Target: ribosomal RNA small subunit methyltransferase G, from Betaproteobacteria.

Target sequence: MNVRAVQRRRGGAPAARTTPRDEATPQALQAQAPQLAAGIAALGLALDAERQQALIDFLLLLAKWNRTYNLTALSAAEEMLTHHLLDALAVLPHLGVARRIIDVGSGAGVPAIPIAIARPDVQVVSVDTVDKKIAFQRQARIELKLHNLELQCARVETLRLAGADIVIARAFAELAEFVSVAGHLAAPGGALLAMKGTYPQQEIEALPPGWRLERSLRLSVPGLNAERHLIWLRKN

Starting minibinder: EETIEELEELIREIKVDLKFNFKSLRELEKRYEDLMNSDDPDEDEIEDVERKIKEVKEIIVKLQLILAKTKIELKRKKSQ

Modelled complex:
């Protein structure tokens, strides 16, 4: 017997009726392939069918693990397409000649894994402190054969790695903290690249001495009805 | 085509992920047993734990398949 009817007299359905059934099914994710192709074209990217399927396979694996491990709050196929694939792919035209990228606080591997799929010529290092997230990314590397992806389950500030041309982060920290904990990972002449929603005016104004805003760019991400900005930071 | 060293590293990586997922499976099975021994078990939680056990087992089976294929290929290359 469901106790919902009794509690409804007081205006409350039982909160326990929320369910995980909102997660993307394999069929729903595979059905996103035309929208992915359209988004790729709108971004001006030339990704062949194999790479496009690898991006869908990444989402399929993420959704599978997410049912048990809660790797991401996003559960709908359309949201996963826009927020985990197209958001990451929108960065690709702006990576220039970078050959080595470090993604700090990578979570479920975004943007690290989409970049590694789309640019097999670029070495990508993905860093996160959370064991289950790195375990997921390891299976993604295995299944998708991402030979250009290295994984680090560690605190960013403790890592000593070969310097990167770009150190990228999504939803990692405010800019001052980002440069403080991850700045040592950039090679000489390298940059830190923050993926932000709204333009982070106050964070830019609070940058510590020794770091400067080099460039900012408002992105247009296909299918995403929200602001996105890329923020490049360099050492003086 | 992978080298012997690359196949050996792949086997090690698969085993790390298997170990992680087997640990998760044991924890879920322990939770299931606790629920079955409870006086008034939550039916929604039982269903949730049963679903998670099924999903982790499917992840493990896929990793075991990849591991078996990789071991076969390694043996083939060592026989050349």
């Amino acid at each position: 017997m469901n106790v919902r009817a009794v509690q409804r007299r007081r205006g409350g359905a039982p909160a326990a009726r929320t369910t995980p059934r909102d997660e993307a099914t394999p069929q729903a994710l595979q059905a996103q392939a035309p929208q992915l192709a359209a988004g790729i074209a709108a971004l001006g990217l030339a990704l062949d069918a194999e790479r496009q399927q690898a991006l869908i396979d990444f989402l399929l694996l993420l959704a599978k693990w997410n049912r048990t491990y809660n790797l991401t709050a996003l559960s709908a196929a359309e949201e996963m397409l826009t927020h985990h694939l197209l958001d990451a792919l929108a960065v690709l035209p702006h990576l220039g000649v970078a050959r080595r990228i470090i993604d700090v606080g990578s979570g479920a591997g975004v943007p690290a894994i989409p970049i590694a799929i789309a640019r097999p010529d670029v070495q990508v290092v993905s860093v996160d402190t959370v064991d289950k997230k790195i375990a997921f990314q390891r299976q993604a590397r295995i299944e998708l054969k991402l030979h250009n992806l290295e994984l680090q389950c560690a605190r960013v500030e403790t890592l000593r790695l070969a310097g990167a041309d770009i150190v990228i982060a999504r939803a990692f920290a405010e800019l001052a903290e980002f440069v403080s904990v991850a700045g040592h990972l950039a090679a000489p002449g390298g940059a830190l690249l923050a993926m932000k929603g709204t333009y982070p005016q106050q964070e830019i104004e609070a940058l510590p001495p020794g770091w400067r805003l080099e460039r900012s760019l408002r992105l247009s991400v296909p299918g995403l009805n929200a602001e996105r900005h890329l923020i490049w930071l360099r050492k003086n | 085509e992978e080298t012997i060293e690359e196949l050996e590293e792949l086997i090690r990586e698969i085993k790390v992920d298997l170990k992680f997922n087997f640990k998760s499976l044991r924890e879920l099975e322990k939770r299931y047993e606790d629920l079955m021994n409870s006086d008034d078990p939550d039916e929604d939680e039982i269903e949730d734990v049963e679903r998670k056990i099924k999903e982790v087992k499917e992840i493990i089976v896929k990793l075991q398949l990849i591991l078996a294929k990789t071991k076969i290929e390694l043996k083939r290359k060592k026989s050349q």

All structures and binding effects here are computed predictions, not measurements.

## Step 1

After the binder replacements F20S+L63N, does predicted binding go down?

Result: Yes, sharply, so the starting design remains the reference. In its first helix, F20 lies against target W65, Y69, D131, K132 and A135; in its second, L63 meets target Q139. With small polar groups replacing both hydrophobic side chains, no reliable pose emerges.

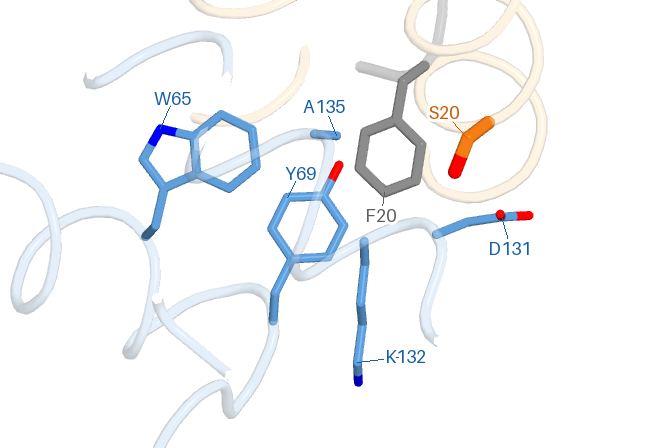
F20S near target W65, Y69, D131, K132 and A135, with the old side chain gray, the new one orange and target residues blue. Here and below, any dashes link polar atoms that lie close in one sampled model; the description keeps to bonds found in a majority of the models.

## Step 2

Is P41S+E43D+L63N predicted to bind worse than the reference?

Result: No, it is about equivalent, and is not kept. Binder positions 41 and 43 make no lasting target contact, while N63 trades packing against target Q139 for a hydrogen bond. This tolerance suggests that F20S was the main problem in step 1.

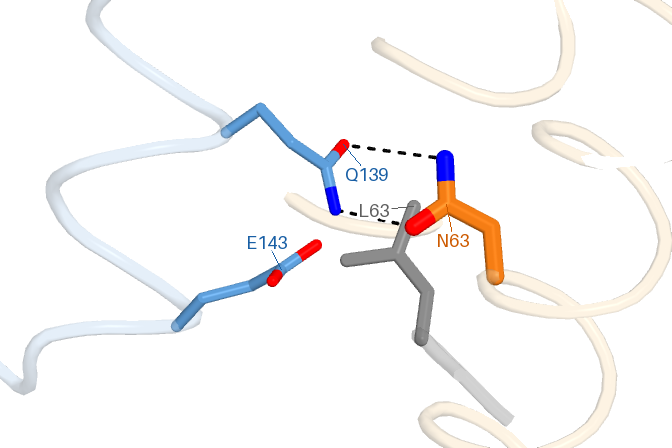
L63N with target Q139 and E143.

## Step 3

How would you characterise the predicted outcome of N21H+D42T+I59F?

Result: Greatly improved binding, making this the new reference. Binder H21 retains asparagine's contact with target W65 and hydrogen bond to Y69, and also packs against Y69. F59 extends isoleucine's reach from target K64 and W65 to T68 and Y69. Loop position 42 stays uninvolved. The two rings plausibly suit this aromatic patch, though neither is tested alone.

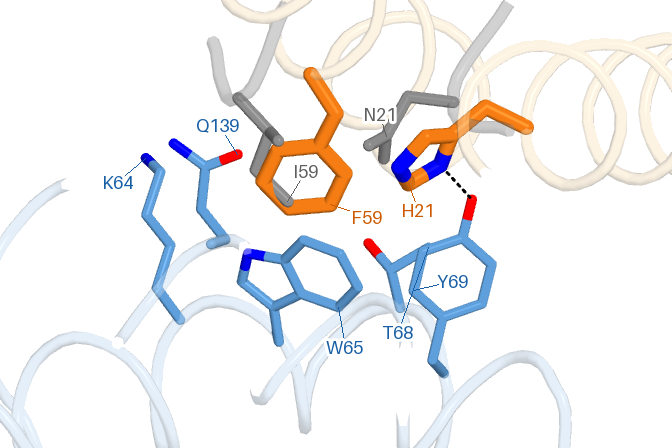
I59F and N21H with target K64, W65, T68, Y69 and Q139.

## Step 4

Does D39A+P41S reduce predicted binding?

Result: No, binding holds, and the reference stays. The pose shifts, but neither binder loop position engages the target steadily before or after.

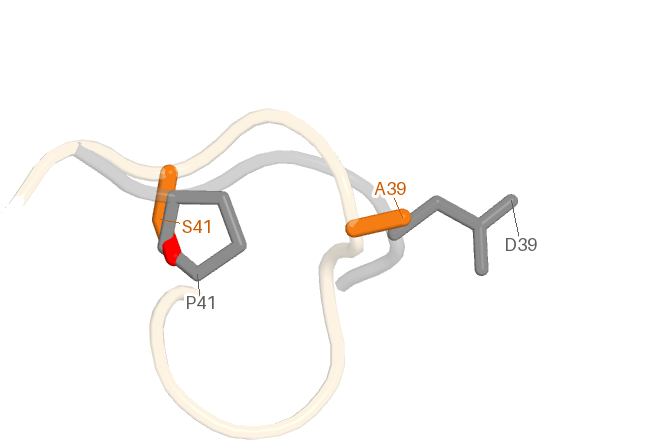
P41S and D39A, with the old binder laid onto the new pose and no target residue close enough to draw.

## Step 5

Can F20I+K62E be regarded as beneficial for predicted binding?

Result: No, it is inconsequential and is not adopted. Binder I20 touches target D131 in place of Y69, K132 and A135. Reversing the charge at binder position 62 turns a salt bridge with target E143 into a like-charge encounter, but creates a bridge to target K64, which may compensate.

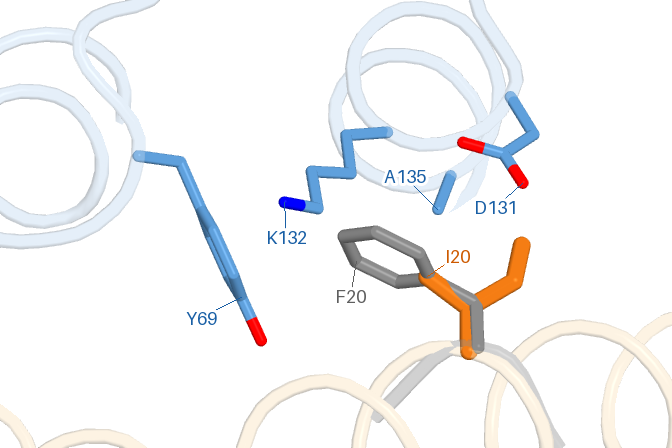
F20I with target Y69, D131, K132 and A135.

## Step 6

With E13L+D48V, does modelled binding fall?

Result: No, it stays level, leaving the reference unchanged. Binder L13 gives up glutamate's salt bridges to target R138 and R141 but still leans on R138, so those bridges seem dispensable here. Binder position 48 forms no stable contact either way.

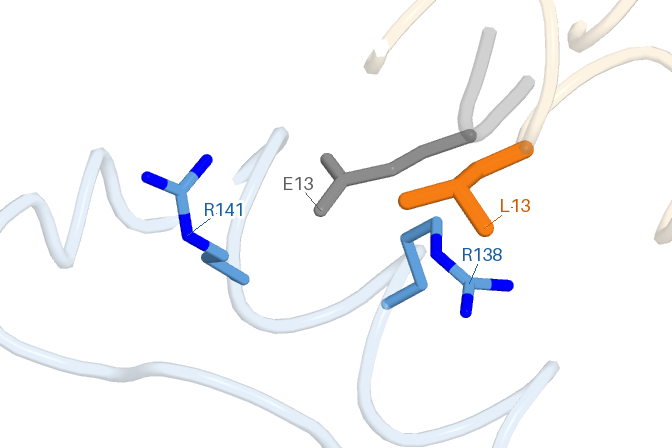
E13L with target R138 and R141.

## Step 7

Is H21M+F59R+K62H expected to bind worse than the reference?

Result: Yes, much worse, and it is discarded. The binder loses both rings facing target W65 and Y69, along with the lysine paired with target E143, and cannot be placed with confidence. Since position 62 has already tolerated a change, the rings are the likelier cause.

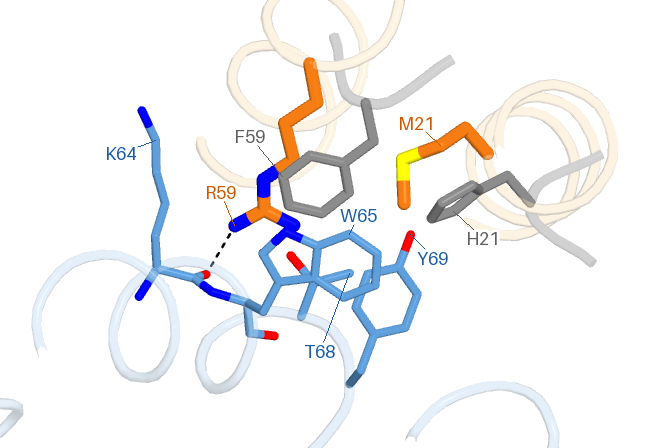
F59R and H21M with target K64, W65, T68 and Y69.

## Step 8

What is the predicted binding outcome of E13N+F20L?

Result: Impaired binding, so the reference stands. Binder N13 rests on target R138 without the salt bridges. L20 keeps target Y69 and K132 and exchanges A135 for D131, while binder F59 loses target T68. Steps 5 and 6 tolerated similar losses, so the contacts do not clearly explain this decline.

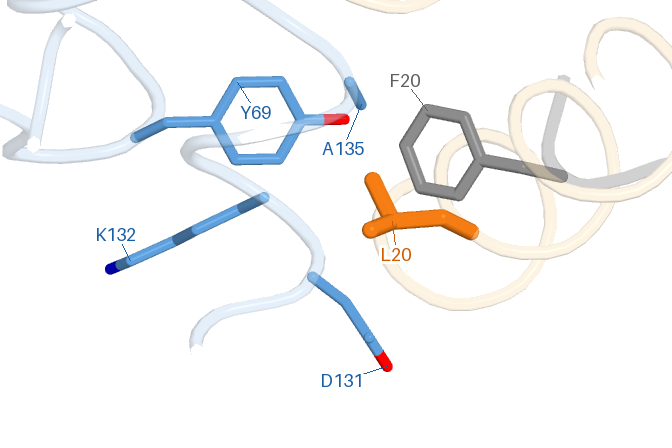
F20L with target Y69, D131, K132 and A135.

## Step 9

Does E55N+K62R reduce computed binding?

Result: Yes, it does, and neither replacement is kept. Binder R62 preserves the salt bridge to target E143. N55 still hydrogen-bonds to target T68 but, being neutral, loses the bridge to R67. The pose shifts, and binder R51 releases the backbone of target R67. A weaker hold on that arginine may be responsible.

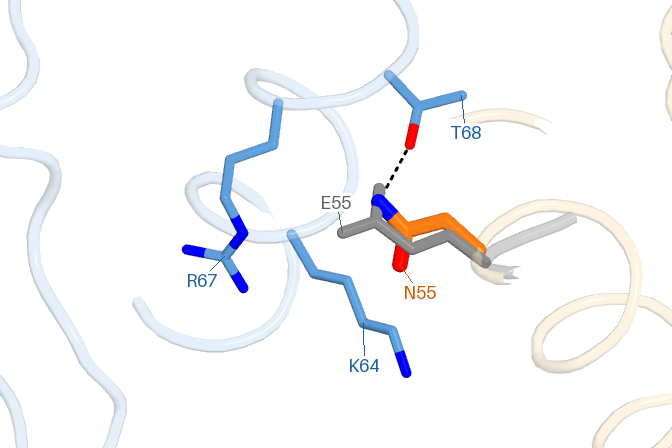
E55N with target K64, R67 and T68, the old binder laid onto the new pose.

## Step 10

Is E13D+D17N beneficial for predicted engagement of the target?

Result: Yes, it is beneficial and becomes the reference. The shorter binder D13 keeps the salt bridges to target R138 and R141 and adds packing against I142. N17 exchanges aspartate's bridge to R138 for hydrogen bonds with target R138, Q139 and the backbone of A135. An amide can both donate and accept hydrogen bonds, which may suit this site, though the credit cannot be divided. Binder E6 and F20 also gain contact with target H147 and W65, respectively.

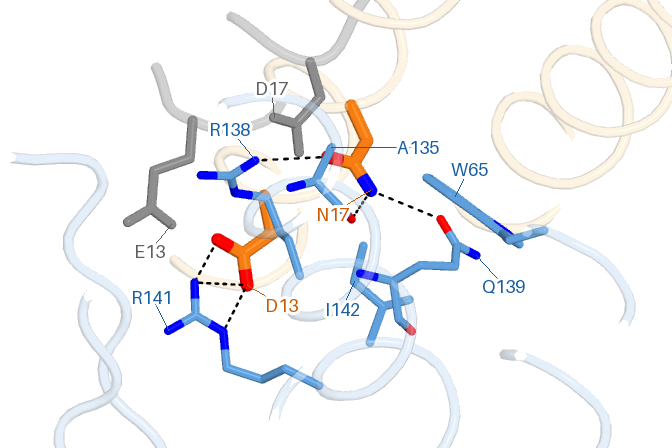
D17N and E13D with target A135, R138, Q139, R141 and I142.

## Step 11

After I14F+R51N+E55L, does predicted binding go down?

Result: Yes, it drops, and the reference is retained. Binder F14 packs against target I142, which isoleucine only grazed. However, N51 loses the hydrogen bond to the backbone of target R67, and L55 merely rests on R67, forfeiting both the salt bridge and the hydrogen bond to target T68. As in step 9, these polar links appear to matter.

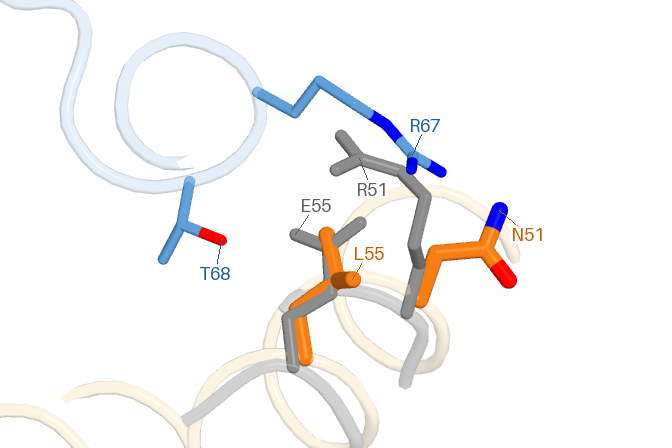
E55L and R51N with target R67 and T68.

## Step 12

Is E2D+E6D+N17D predicted to bind worse than the reference?

Result: Yes, far worse, and it is set aside. Shortening the binder's glutamates removes light contact with target K145 and H147 at position 2, and packing against H147 at position 6. D17 regains a salt bridge to target R138 and bonds to the Q139 backbone, but loses A135, consistent with an amide fitting better.

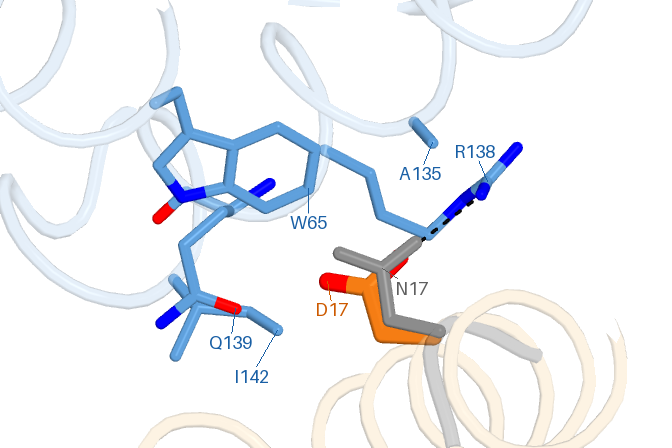
N17D with target A135, R138 and Q139.

## Step 13

How would you describe the modelled outcome of N17L+R51K+F59R?

Result: Severely impaired binding, so nothing carries forward. Binder L17 fits against target A135, R138 and Q139, but its side chain cannot hydrogen-bond. K51 remains near the like charge of target R67 without bonding to its backbone. R59 swaps broad aromatic packing for hydrogen bonds to target T68 and the K64 backbone, and binder K62 loses its salt bridge. Any of these could contribute.

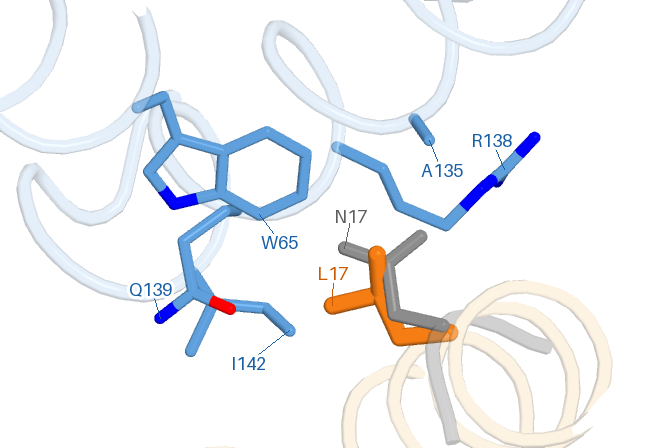
N17L with target A135, R138 and Q139.

## Step 14

Does E2D+E43D+K62S reduce predicted binding?

Result: No, binding holds, and the reference continues. Binder D2 still brushes target H147, position 43 has no steady partner, and S62 abandons the salt bridge to target E143. That bridge therefore looks optional, and E2D is unlikely to explain step 12 by itself.

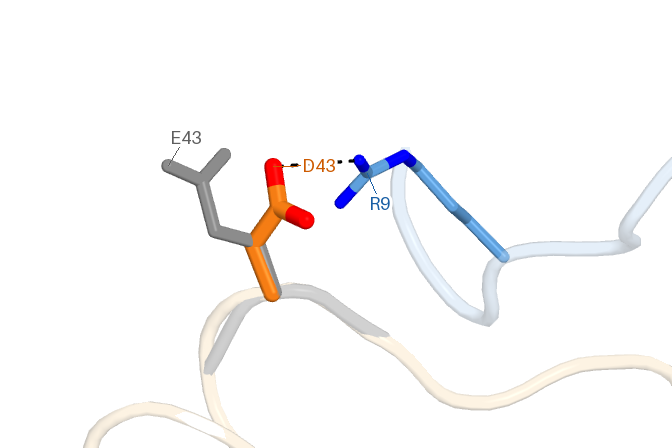
E43D with target R9, the old binder laid onto the new pose.

## Step 15

Can E2Y+N17L be expected to benefit binding?

Result: No, it is detrimental and is dropped. Binder Y2 settles against target H147, but L17 again offers only packing where asparagine also hydrogen-bonded to target A135, R138 and Q139. Every variant that replaces N17 declines, suggesting that those bonds matter.

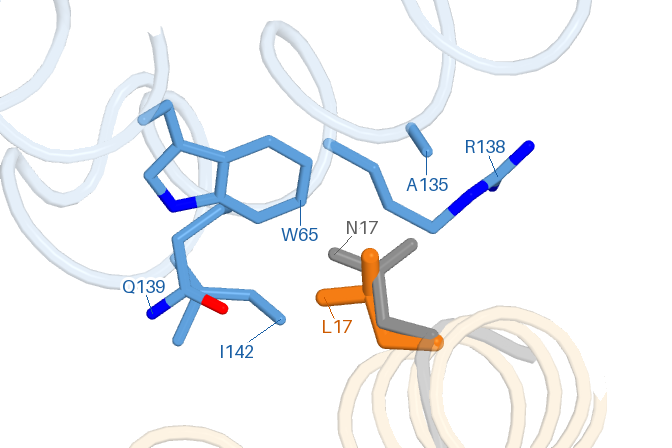
N17L with target A135, R138 and Q139.

## Step 16

With R51L+K52Y+V56K, does computed binding fall?

Result: Yes, steeply, so the reference stays. In the reference, binder R51 bonds to the backbone of target R67, K52 lies against target T68, and V56 skims T68 and Y69. The variant yields no dependable pose, so crowding or charge repulsion here is only a guess.

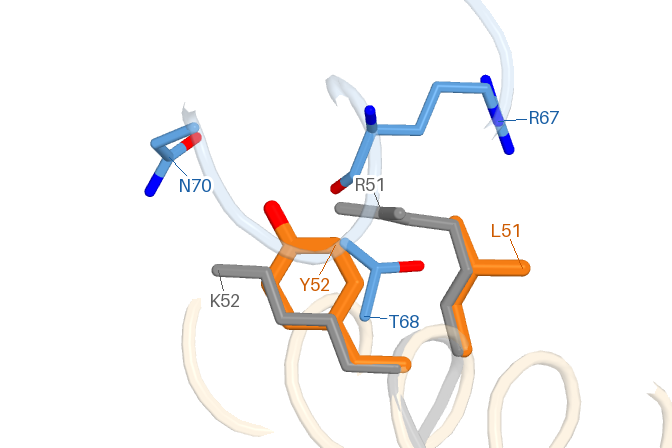
K52Y and R51L with target R67, T68 and N70, the variant laid onto the earlier design's pose.

## Step 17

Is E9H+P41S predicted to bind worse than the reference?

Result: No, it is roughly equivalent and is not retained. Binder H9 makes a glancing contact with target R141, where glutamate had none that lasted, and loop position 41 remains uninvolved.

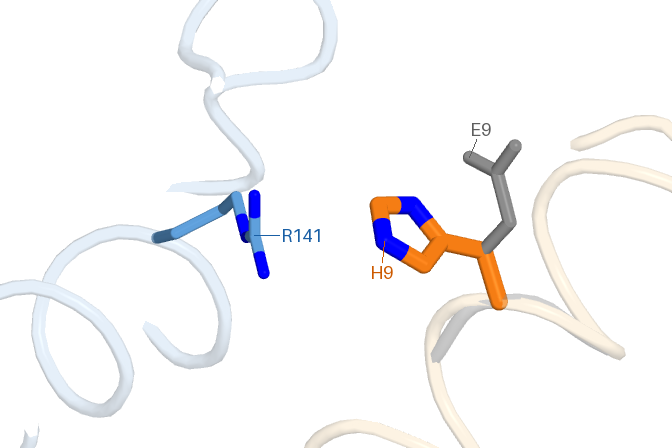
E9H with target R141, the old binder laid onto the new pose.

## What the predictions favor

The best design is the reference from step 10, carrying E13D+D17N+N21H+D42T+I59F. It has a confidently modelled interface and is predicted to bind far better than the start.

Final sequence: EETIEELEELIRDIKVNLKFHFKSLRELEKRYEDLMNSDDPTEDEIEDVERKIKEVKEFIVKLQLILAKTKIELKRKKSQ

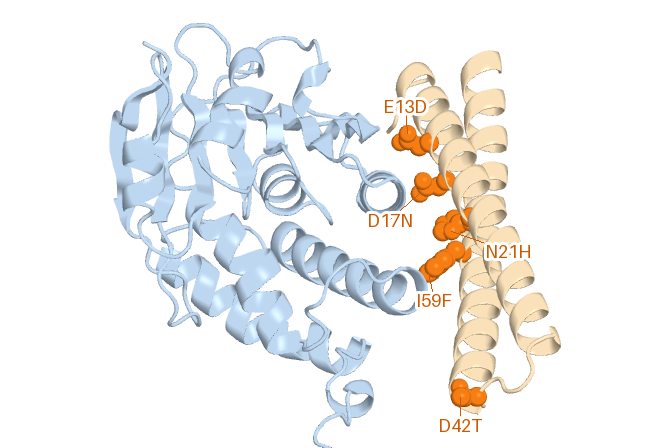
The final complex, with the target pale blue, the binder pale orange and side chains that differ from the start as orange spheres.

Around target W65 and Y69, the predictions favor rings: binder F59 for broad packing, H21 for packing plus a hydrogen bond, and F20 alongside, although isoleucine there is tolerated in one combination. Around target A135, R138 and Q139, they favor an amide at binder position 17, with a short acid at 13 reaching target R138 and R141. At target R67 and T68, they favor binder E55 for its salt bridge and R51 for its backbone hydrogen bond.

Binder positions 39, 41, 43, 48, 62 and 63 appear more permissive. The predictions discourage serine at 20, arginine at 59, leucine or aspartate at 17, and loss of the acid at 55, though each was tested only alongside other replacements.